# An antibody Fv against a Capnocytophaga lipocalin-like protein

The surface covered by this Fv combined a stretch of strands, bearing aromatic and aliphatic side chains, with neighbouring loops rich in charged residues. It belonged to a lipocalin-like domain-containing protein from Capnocytophaga.

Target sequence: MKKWSIVLSMITLLIGCSAKDNSTKSMMQGVWVLESCSDAQEPNIILSDCQRKTFYQFGDDFVFHSLSFEEEGKCQTIVSKNSSYRVDGNQVYINDDENLSILVEGDKLTTHTTTKRSFDPVVTVYRKMK

Starting Fv: VH: QVQLQESGPGLVKPSETLSLTCTVSGFSLFHYSLHWVRQAPGKGLEWLGVINYIGKKLYNTPFTSRLTISVDTSKNQFSLKLSSVTAADTAVYYCARENRDAFEHWGQGTLVTVSS VL: EIVLTQSPDFQSVTPKEKVTITCRASQSIDDDLHWYQQKPDQSPKLLIKHASTLESGIPSRFSGSGSGTDFTLTINSLEAEDAATYYCQQSDDYPLTFGQGTKLEIK

Predicted complex (target, then binder):
Amino acid sequence: MKKWSIVLSMITLLIGCSAKDNSTKSMMQGVWVLESCSDAQEPNIILSDCQRKTFYQFGDDFVFHSLSFEEEGKCQTIVSKNSSYRVDGNQVYINDDENLSILVEGDKLTTHTTTKRSFDPVVTVYRKMK
Amino acid sequence: QVQLQESGPGLVKPSETLSLTCTVSGFSLFHYSLHWVRQAPGKGLEWLGVINYIGKKLYNTPFTSRLTISVDTSKNQFSLKLSSVTAADTAVYYCARENRDAFEHWGQGTLVTVSS
Amino acid sequence: EIVLTQSPDFQSVTPKEKVTITCRASQSIDDDLHWYQQKPDQSPKLLIKHASTLESGIPSRFSGSGSGTDFTLTINSLEAEDAATYYCQQSDDYPLTFGQGTKLEIK
């Protein structure tokens, strides 16, 4: 038994009238830095110092992702285009990204992908930068 | 609309380095893995390597000493370099985007011939 | 490394007939098996993902089935444009691997 289908879904509790949605969106604004990740076989993938510079930046109604990795001894960065996002309770949905489920709890942002291979991340944790 | 396009020289001499680029447009690259796949004339498909959405790279075992996947962030381009090529490296080279484990988008491919 | 073996290697078929192509994995890969169509001088095109899920825009005459080690691609009523080479591909573990291909020709 090599694979688990783990889909983190939350039943939306207070759609359309939640002050929590506005509070969550306000708390999301800022920079969230990659802290840890796991895949189906390894709960603690070793990240380089360069990879730990990976982050999301959330604005009022946009988000982008900055991916950092080493290339020829240099830490290189590629930045996504801006995307829109919406919030439903503690769940965040980035427009045009069907592979990603995002949960926000305080200063912790957790993403979940459906990729299950041991190399690919399944759960990724970001921490809000002060 | 997602677009992937390979480019590079069509002819490479034996023992030299094959160098290709994949230009990506029409989407954010994040939350997707980019792969290189090749196909020798008249043969099947061979997976070469990947860069995943947190920037980790993995190469197919026969290529670990010769293959480098890299990125040029200023041009939104991914590259492939294969050193010490022989006639066995003659193939059409594809870049492809993985979505939920399957290759949903492929470039049109570029033929590289290794010949003296 | 997970080896995928397709059968048959080649088949000449009459339009409107049912075609079945098989793919056998050297170990269980659950449903992490995908099917591609490749016409001459073209890139592979995804048909079926996760053994049985039809990709958007693919005609309903294509279907897939199986899990574990034995998988089948079916074309229920062959059309002339279905003449192509078909590949299975596993995504269960690295290295990612393809079957050797099945070439379909029209009689």

Every structure and binding effect described here was predicted by computation, not measured. Numbering is sequential along each chain, with no antibody scheme, and binder residues are marked VH or VL.

In the starting model, CDR-H1, CDR-H2 and part of the VH framework lay against the target's strands around H65, F69 and I78. CDR-H1 and CDR-H3 met an acidic target loop at D97 to L100, while CDR-H2, CDR-H3 and CDR-L3 gathered around another at R117 to P121. A script made each variant from the best design so far, which I call the reference.

## Around the target's R117 loop and nearby strands

The first variant was VH Y32F/VL Y94F. VH Y32 had only grazed target D96, D97 and N99, whereas VL Y94 had rested against target R117, F119 and D120, hydrogen bonding to the charged pair. For this variant, the predicted affinity held steady, and the starting design remained the reference. VH F32 settled on target L67, and VL F94 kept its contact with R117 and F119 without the hydrogen bonds. Either the hydroxyls mattered little or the new packing offset their loss.

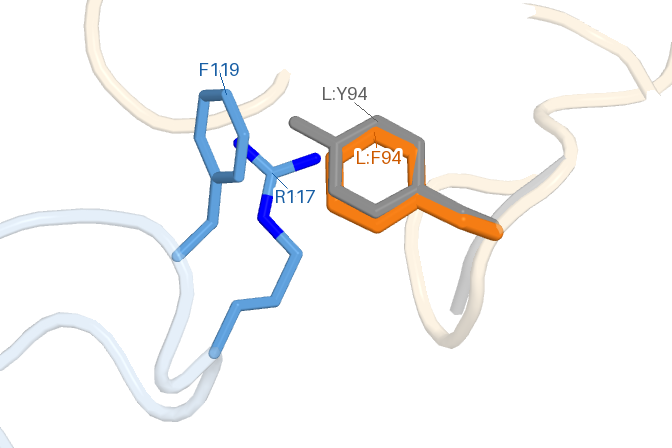
VL Y94F beside target R117 and F119, with the old binder laid onto the new pose, the old side chain gray, the new one orange and target residues blue. These views use one predicted model apiece and draw its polar contacts as dashes; some don't hold up in repeat predictions, and the text doesn't count them.

In VH Y32S/G55S, the same VH tyrosine was replaced along with a glycine that had lightly touched target Q51, L67 and F69. My read on the prediction was probably no real difference in affinity. VH S32 found no lasting partner, while VH S55 met target F69 and hydrogen bonded to E71. VH S70 lost its own bond to that glutamate, so this may have been an even trade.

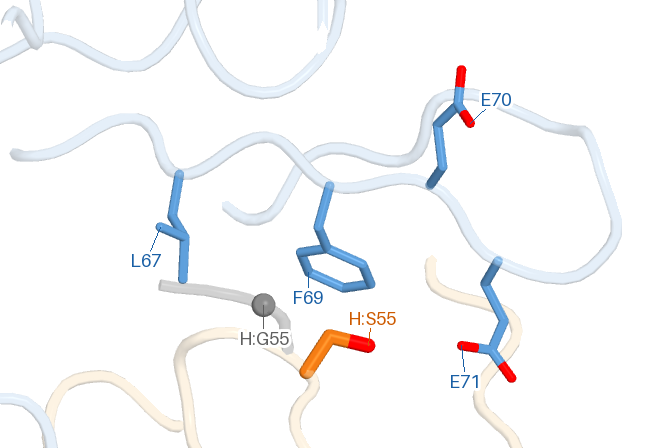
VH G55S with target L67, F69, E70 and E71.

VL D30S replaced a CDR-L1 aspartate that had made no consistent contact with the target. With this substitution, the computed affinity stayed where it was. The serine hydrogen bonded to target K116, but a bond to a flexible lysine may be worth little more than the bonds to water it replaces.

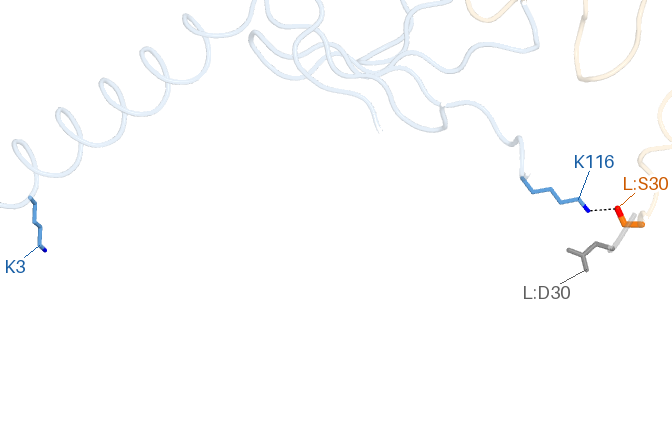
VL D30S with target K3 and K116.

VH S33K lengthened a CDR-H1 residue that had just reached target D120. The Fv bearing it was predicted to stick about as well as the reference. The lysine formed a salt bridge with D120 but also approached target R117, so attraction and repulsion plausibly cancelled.

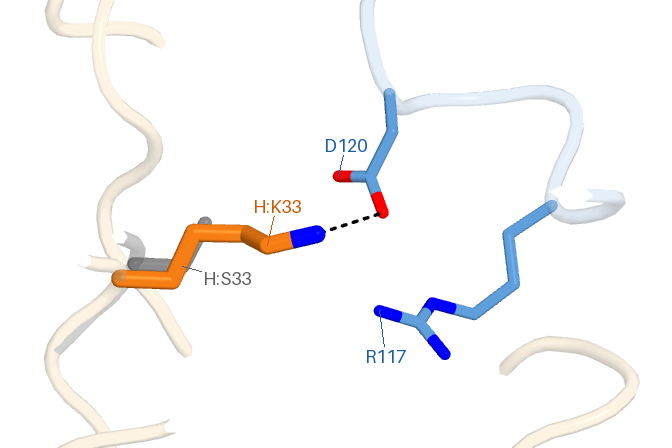
VH S33K beside target R117 and D120.

Next came VH Y53F/R100L. The tyrosine had leaned on target P121, and the arginine had hydrogen bonded to the backbone of target E98 and to target N99. Edited this way, the Fv was expected to bind just as strongly. VH F53 contacted target T113 as well as P121, and VH L100 lay against target N99 without the hydrogen bonds. Those bonds seemed dispensable, although compensation between the substitutions was possible.

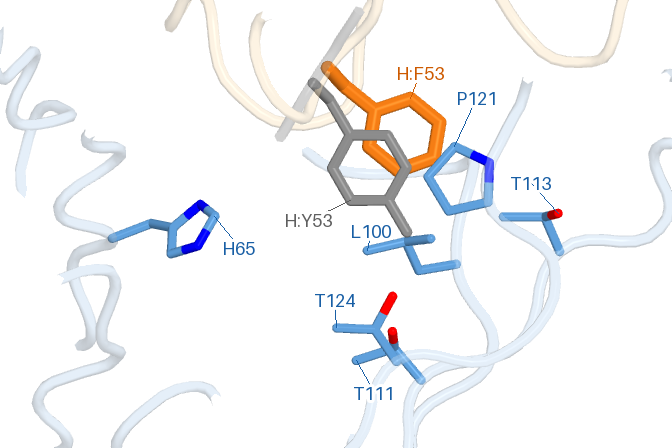
VH Y53F among target H65, L100, T111, T113, P121 and T124.

VH L58K changed a CDR-H2 leucine that had rested on target F119. For this variant, the modelled affinity was essentially unchanged. The lysine still lay against F119, presumably because its aliphatic stem could stand in for leucine.

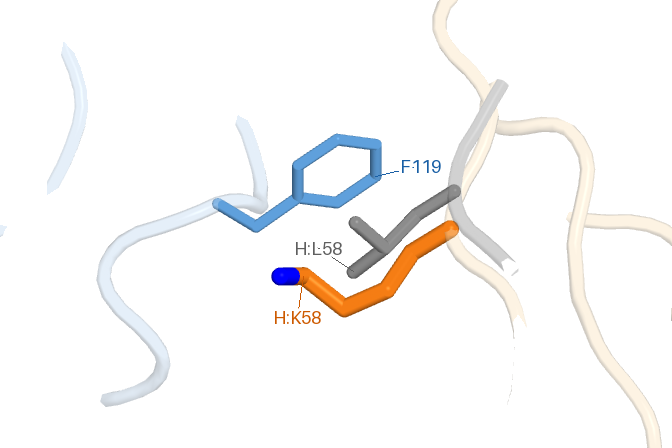
VH L58K beside target F119.

VH N52W enlarged another CDR-H2 neighbour of target F119. I read the computed result as probably no real change in affinity. The tryptophan spread across target F119, D120 and P121 and hydrogen bonded to D120, while VL Y94 lost its contact with F119. The large ring may simply have taken over surface that was already covered. None of the substitutions so far was carried forward.

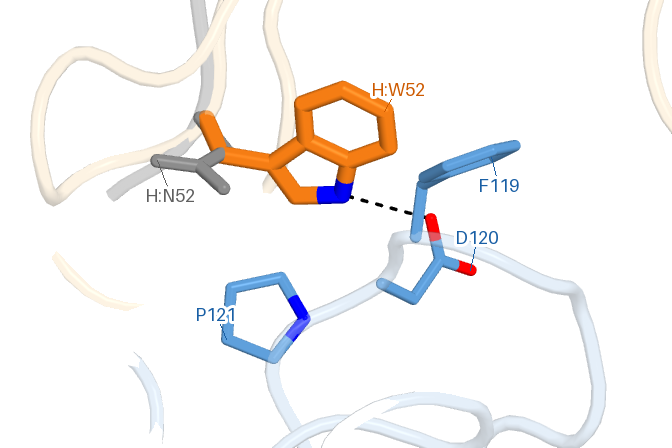
VH N52W with target F119, D120 and P121.

## CDR-H3 between the charged loops

VH E98M removed a carboxylate that had formed a salt bridge with target R117 while sitting close to the like charge of target D120. With E98M, the predicted affinity rose, and this variant became the reference. The methionine itself only brushed R117, which gained a hydrogen bond from the backbone of VH R100 and lost the one from VL Y94. Relief of the repulsion may have helped, but that close approach had also vanished with VH Y32S/G55S, S33K and N52W, to no benefit. I suspected that methionine also helped CDR-H3 settle against the target.

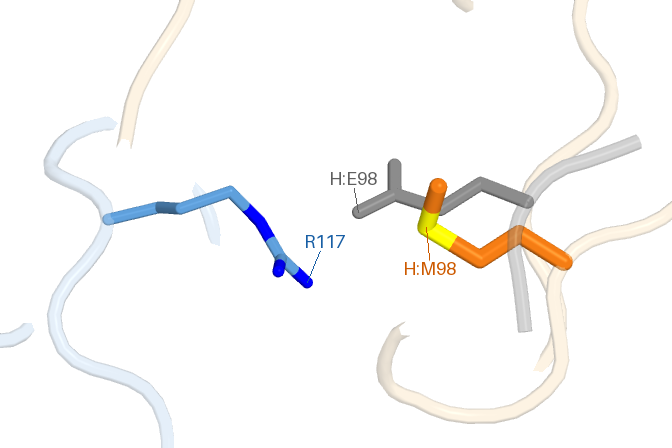
VH E98M beside target R117.

VH M98Q then exchanged that methionine, with its faint contact to target R117, for a polar side chain of similar length. The Fv bearing glutamine was predicted to stick worse than the reference, so methionine stayed. VH Q98 scarcely reached target D120, and VL Y94 lost both its hydrogen bond and its packing there, although VH K56 gained salt bridges to target D39 and E42. Since glutamine is also neutral, I inferred that methionine's nonpolar character mattered, perhaps by supporting the neighbouring binder loops.

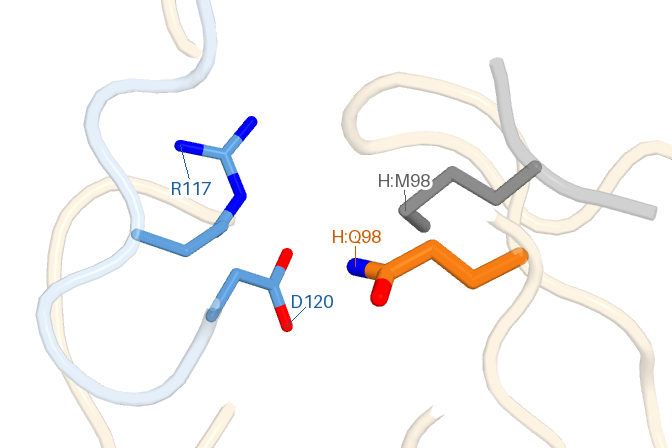
VH M98Q with target R117 and D120.

VH N99D/D101K altered an asparagine that now only skimmed target N99 and an aspartate that formed a salt bridge with target R117. So edited, the Fv was expected to bind less strongly, and the pair was dropped. VH D99 remained a marginal contact, while VH K101 lay against R117 with the salt bridge gone. Placing a positive charge beside arginine was the likeliest cause, but an added acid near the target's acidic loop could also have contributed.

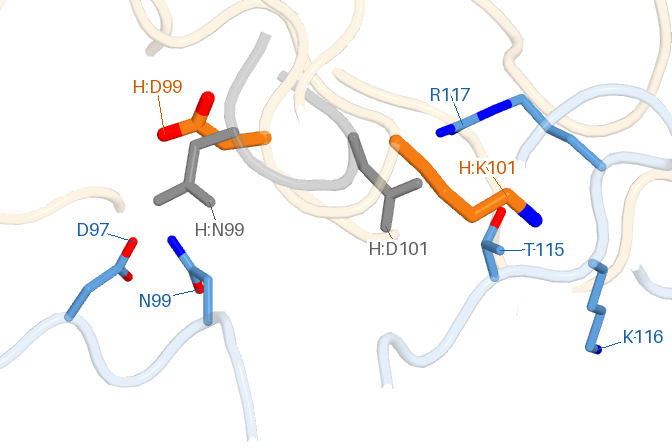
VH N99D/D101K with target D97, N99, T115, K116 and R117.

## CDR-H1, CDR-H2 and CDR-L3

VH H31F/G55F replaced a histidine resting on target L100 and the glycine at the fringe of target Q51, L67 and F69. For this variant, the computed affinity held level, and the reference was kept. VH F31 lay against target D97, and VH F55 covered L67 and F69, while VH framework contacts with target E71 and T77 slipped. Any benefit from the new hydrophobic contact may have been spent on these rearrangements.

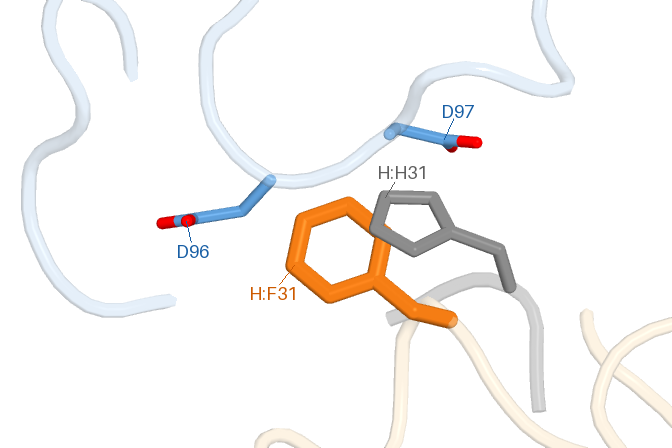
VH H31F near target D96 and D97, with the old binder laid onto the new pose.

In VL S91A/D93T, the serine had hydrogen bonded through its backbone to target R117, and the aspartate had made glancing contact with R117 and S118. My read on the model was a probable loss in affinity, and neither substitution was kept. The Fv shifted on the target, leaving VL A91 hardly touching R117 and VL T93 without a stable partner. Target R117 also lost its links to VH R100 and D101, and target K116 its salt bridge to VL D30. Alanine can make the same backbone bonds as serine, so I suspected an indirect effect on loop placement, which either substitution could have caused.

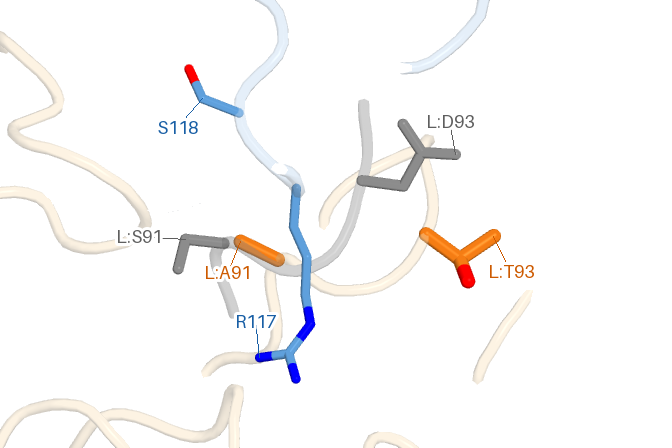
VL S91A/D93T beside target R117 and S118.

## The aromatic patch and CDR-H3

VH F30H/R100G changed separate parts of the interface. The phenylalanine had sat against target Y56, F64 and H65, and the arginine had used its backbone to hydrogen bond to target R117. With this pair, the predicted affinity rose sharply, and the variant became the reference. VH H30 kept the aromatic contacts, reached target I94 and hydrogen bonded to Y56, while VH G100 preserved the backbone bond. Elsewhere, VH H31 met target N99, VH Y53 met target T113, and VH N99 hydrogen bonded to target D97. The histidine's new bond or a closer fit allowed by glycine could each have explained the gain, and this variant alone could not separate them.

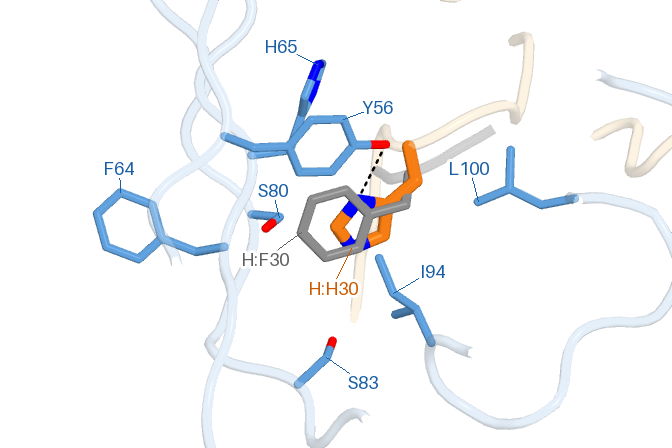
VH F30H among target Y56, F64, H65, S80, S83, I94 and L100.

VH H30D/VL Y94P took that histidine away from target Y56, F64, H65 and I94, and removed the tyrosine that lay across target R117, F119 and D120 and bonded to D120. The Fv bearing both was predicted to stick about as well as the reference, which was retained. The pose moved, with VH D30 hydrogen bonding to target H65 and touching L67 and I78, and VL P94 making no persistent contact. New interactions, including VH S28 with target S80 and VH V50 with target F119, may have made up for the losses.

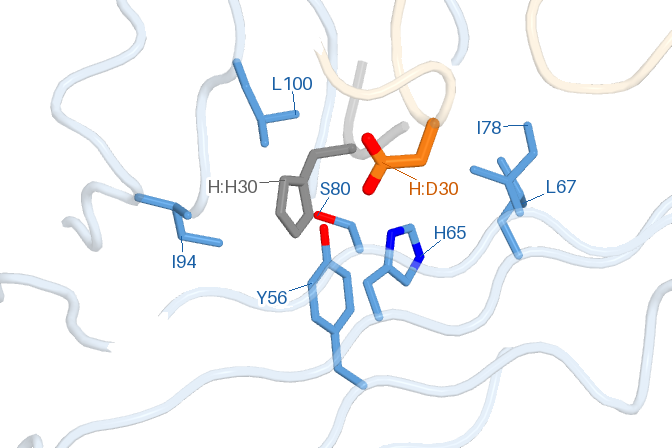
VH H30D with target Y56, H65, L67, I78, S80, I94 and L100.

VH H30F restored the original phenylalanine in place of the histidine bonded to target Y56, leaving VH G100 in place. With this reversion, the Fv was expected to bind just as strongly, and the reference stood. The phenylalanine contacted target Y56, F64, H65, S83 and I94 without the hydrogen bond. Salt bridges from VL D30 to target K116 and from VL K49 to target E98 also disappeared at no evident cost. This pointed to VH R100G as the main source of the earlier gain. Leucine there had not helped, albeit in a different background, so I inferred that glycine's small size or backbone freedom counted for more than removal of the charge.

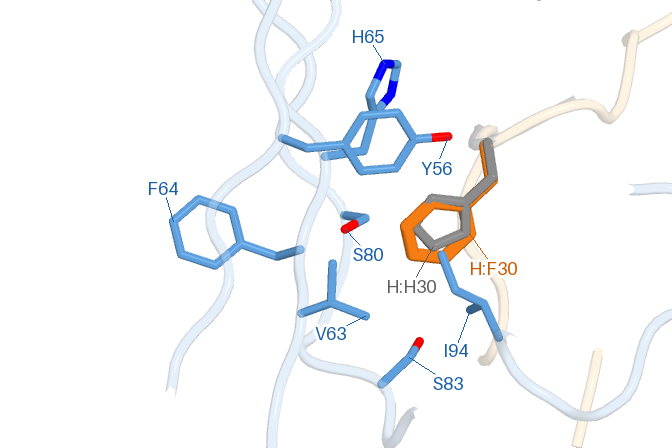
VH H30F among target Y56, V63, F64, H65, S80, S83 and I94.

## The whole interface

The best design carried VH F30H/E98M/R100G. It was predicted to bind far better than the starting Fv, with moderate confidence in the modelled interface.

Final Fv: VH: QVQLQESGPGLVKPSETLSLTCTVSGFSLHHYSLHWVRQAPGKGLEWLGVINYIGKKLYNTPFTSRLTISVDTSKNQFSLKLSSVTAADTAVYYCARMNGDAFEHWGQGTLVTVSS VL: EIVLTQSPDFQSVTPKEKVTITCRASQSIDDDLHWYQQKPDQSPKLLIKHASTLESGIPSRFSGSGSGTDFTLTINSLEAEDAATYYCQQSDDYPLTFGQGTKLEIK

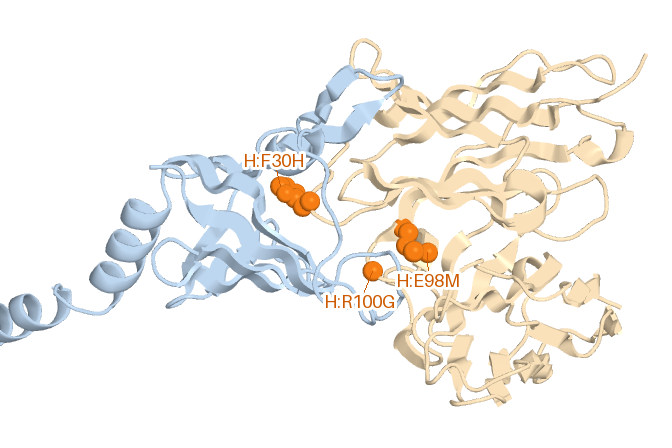
The whole final complex, with the target pale blue, the binder pale orange and the side chains that differ from the start as orange spheres.

The predictions favored a CDR-H3 with nonpolar methionine at VH 98 and glycine at VH 100, although neither offered much side-chain contact with the target. In that arrangement, target R117 was held by the acid of VH D101 and the backbones of VH G100 and VL S91. Polar VH H31, Y32 and N99 bonded to target D97, CDR-H2 covered target F119 and P121, and aliphatic VH L29, I51 and V71 covered the patch formed by target F69 and I78.

The models left some freedom, accepting histidine or phenylalanine at VH 30, asparagine or tryptophan at VH 52, and leucine or lysine at VH 58. Extra hydrogen bonds or aromatic bulk did not in themselves improve predicted binding. The choices to avoid were glutamate or glutamine at VH 98, a return to arginine at VH 100, and combinations such as VH N99D/D101K or VL S91A/D93T that broke the salt bridge to target R117.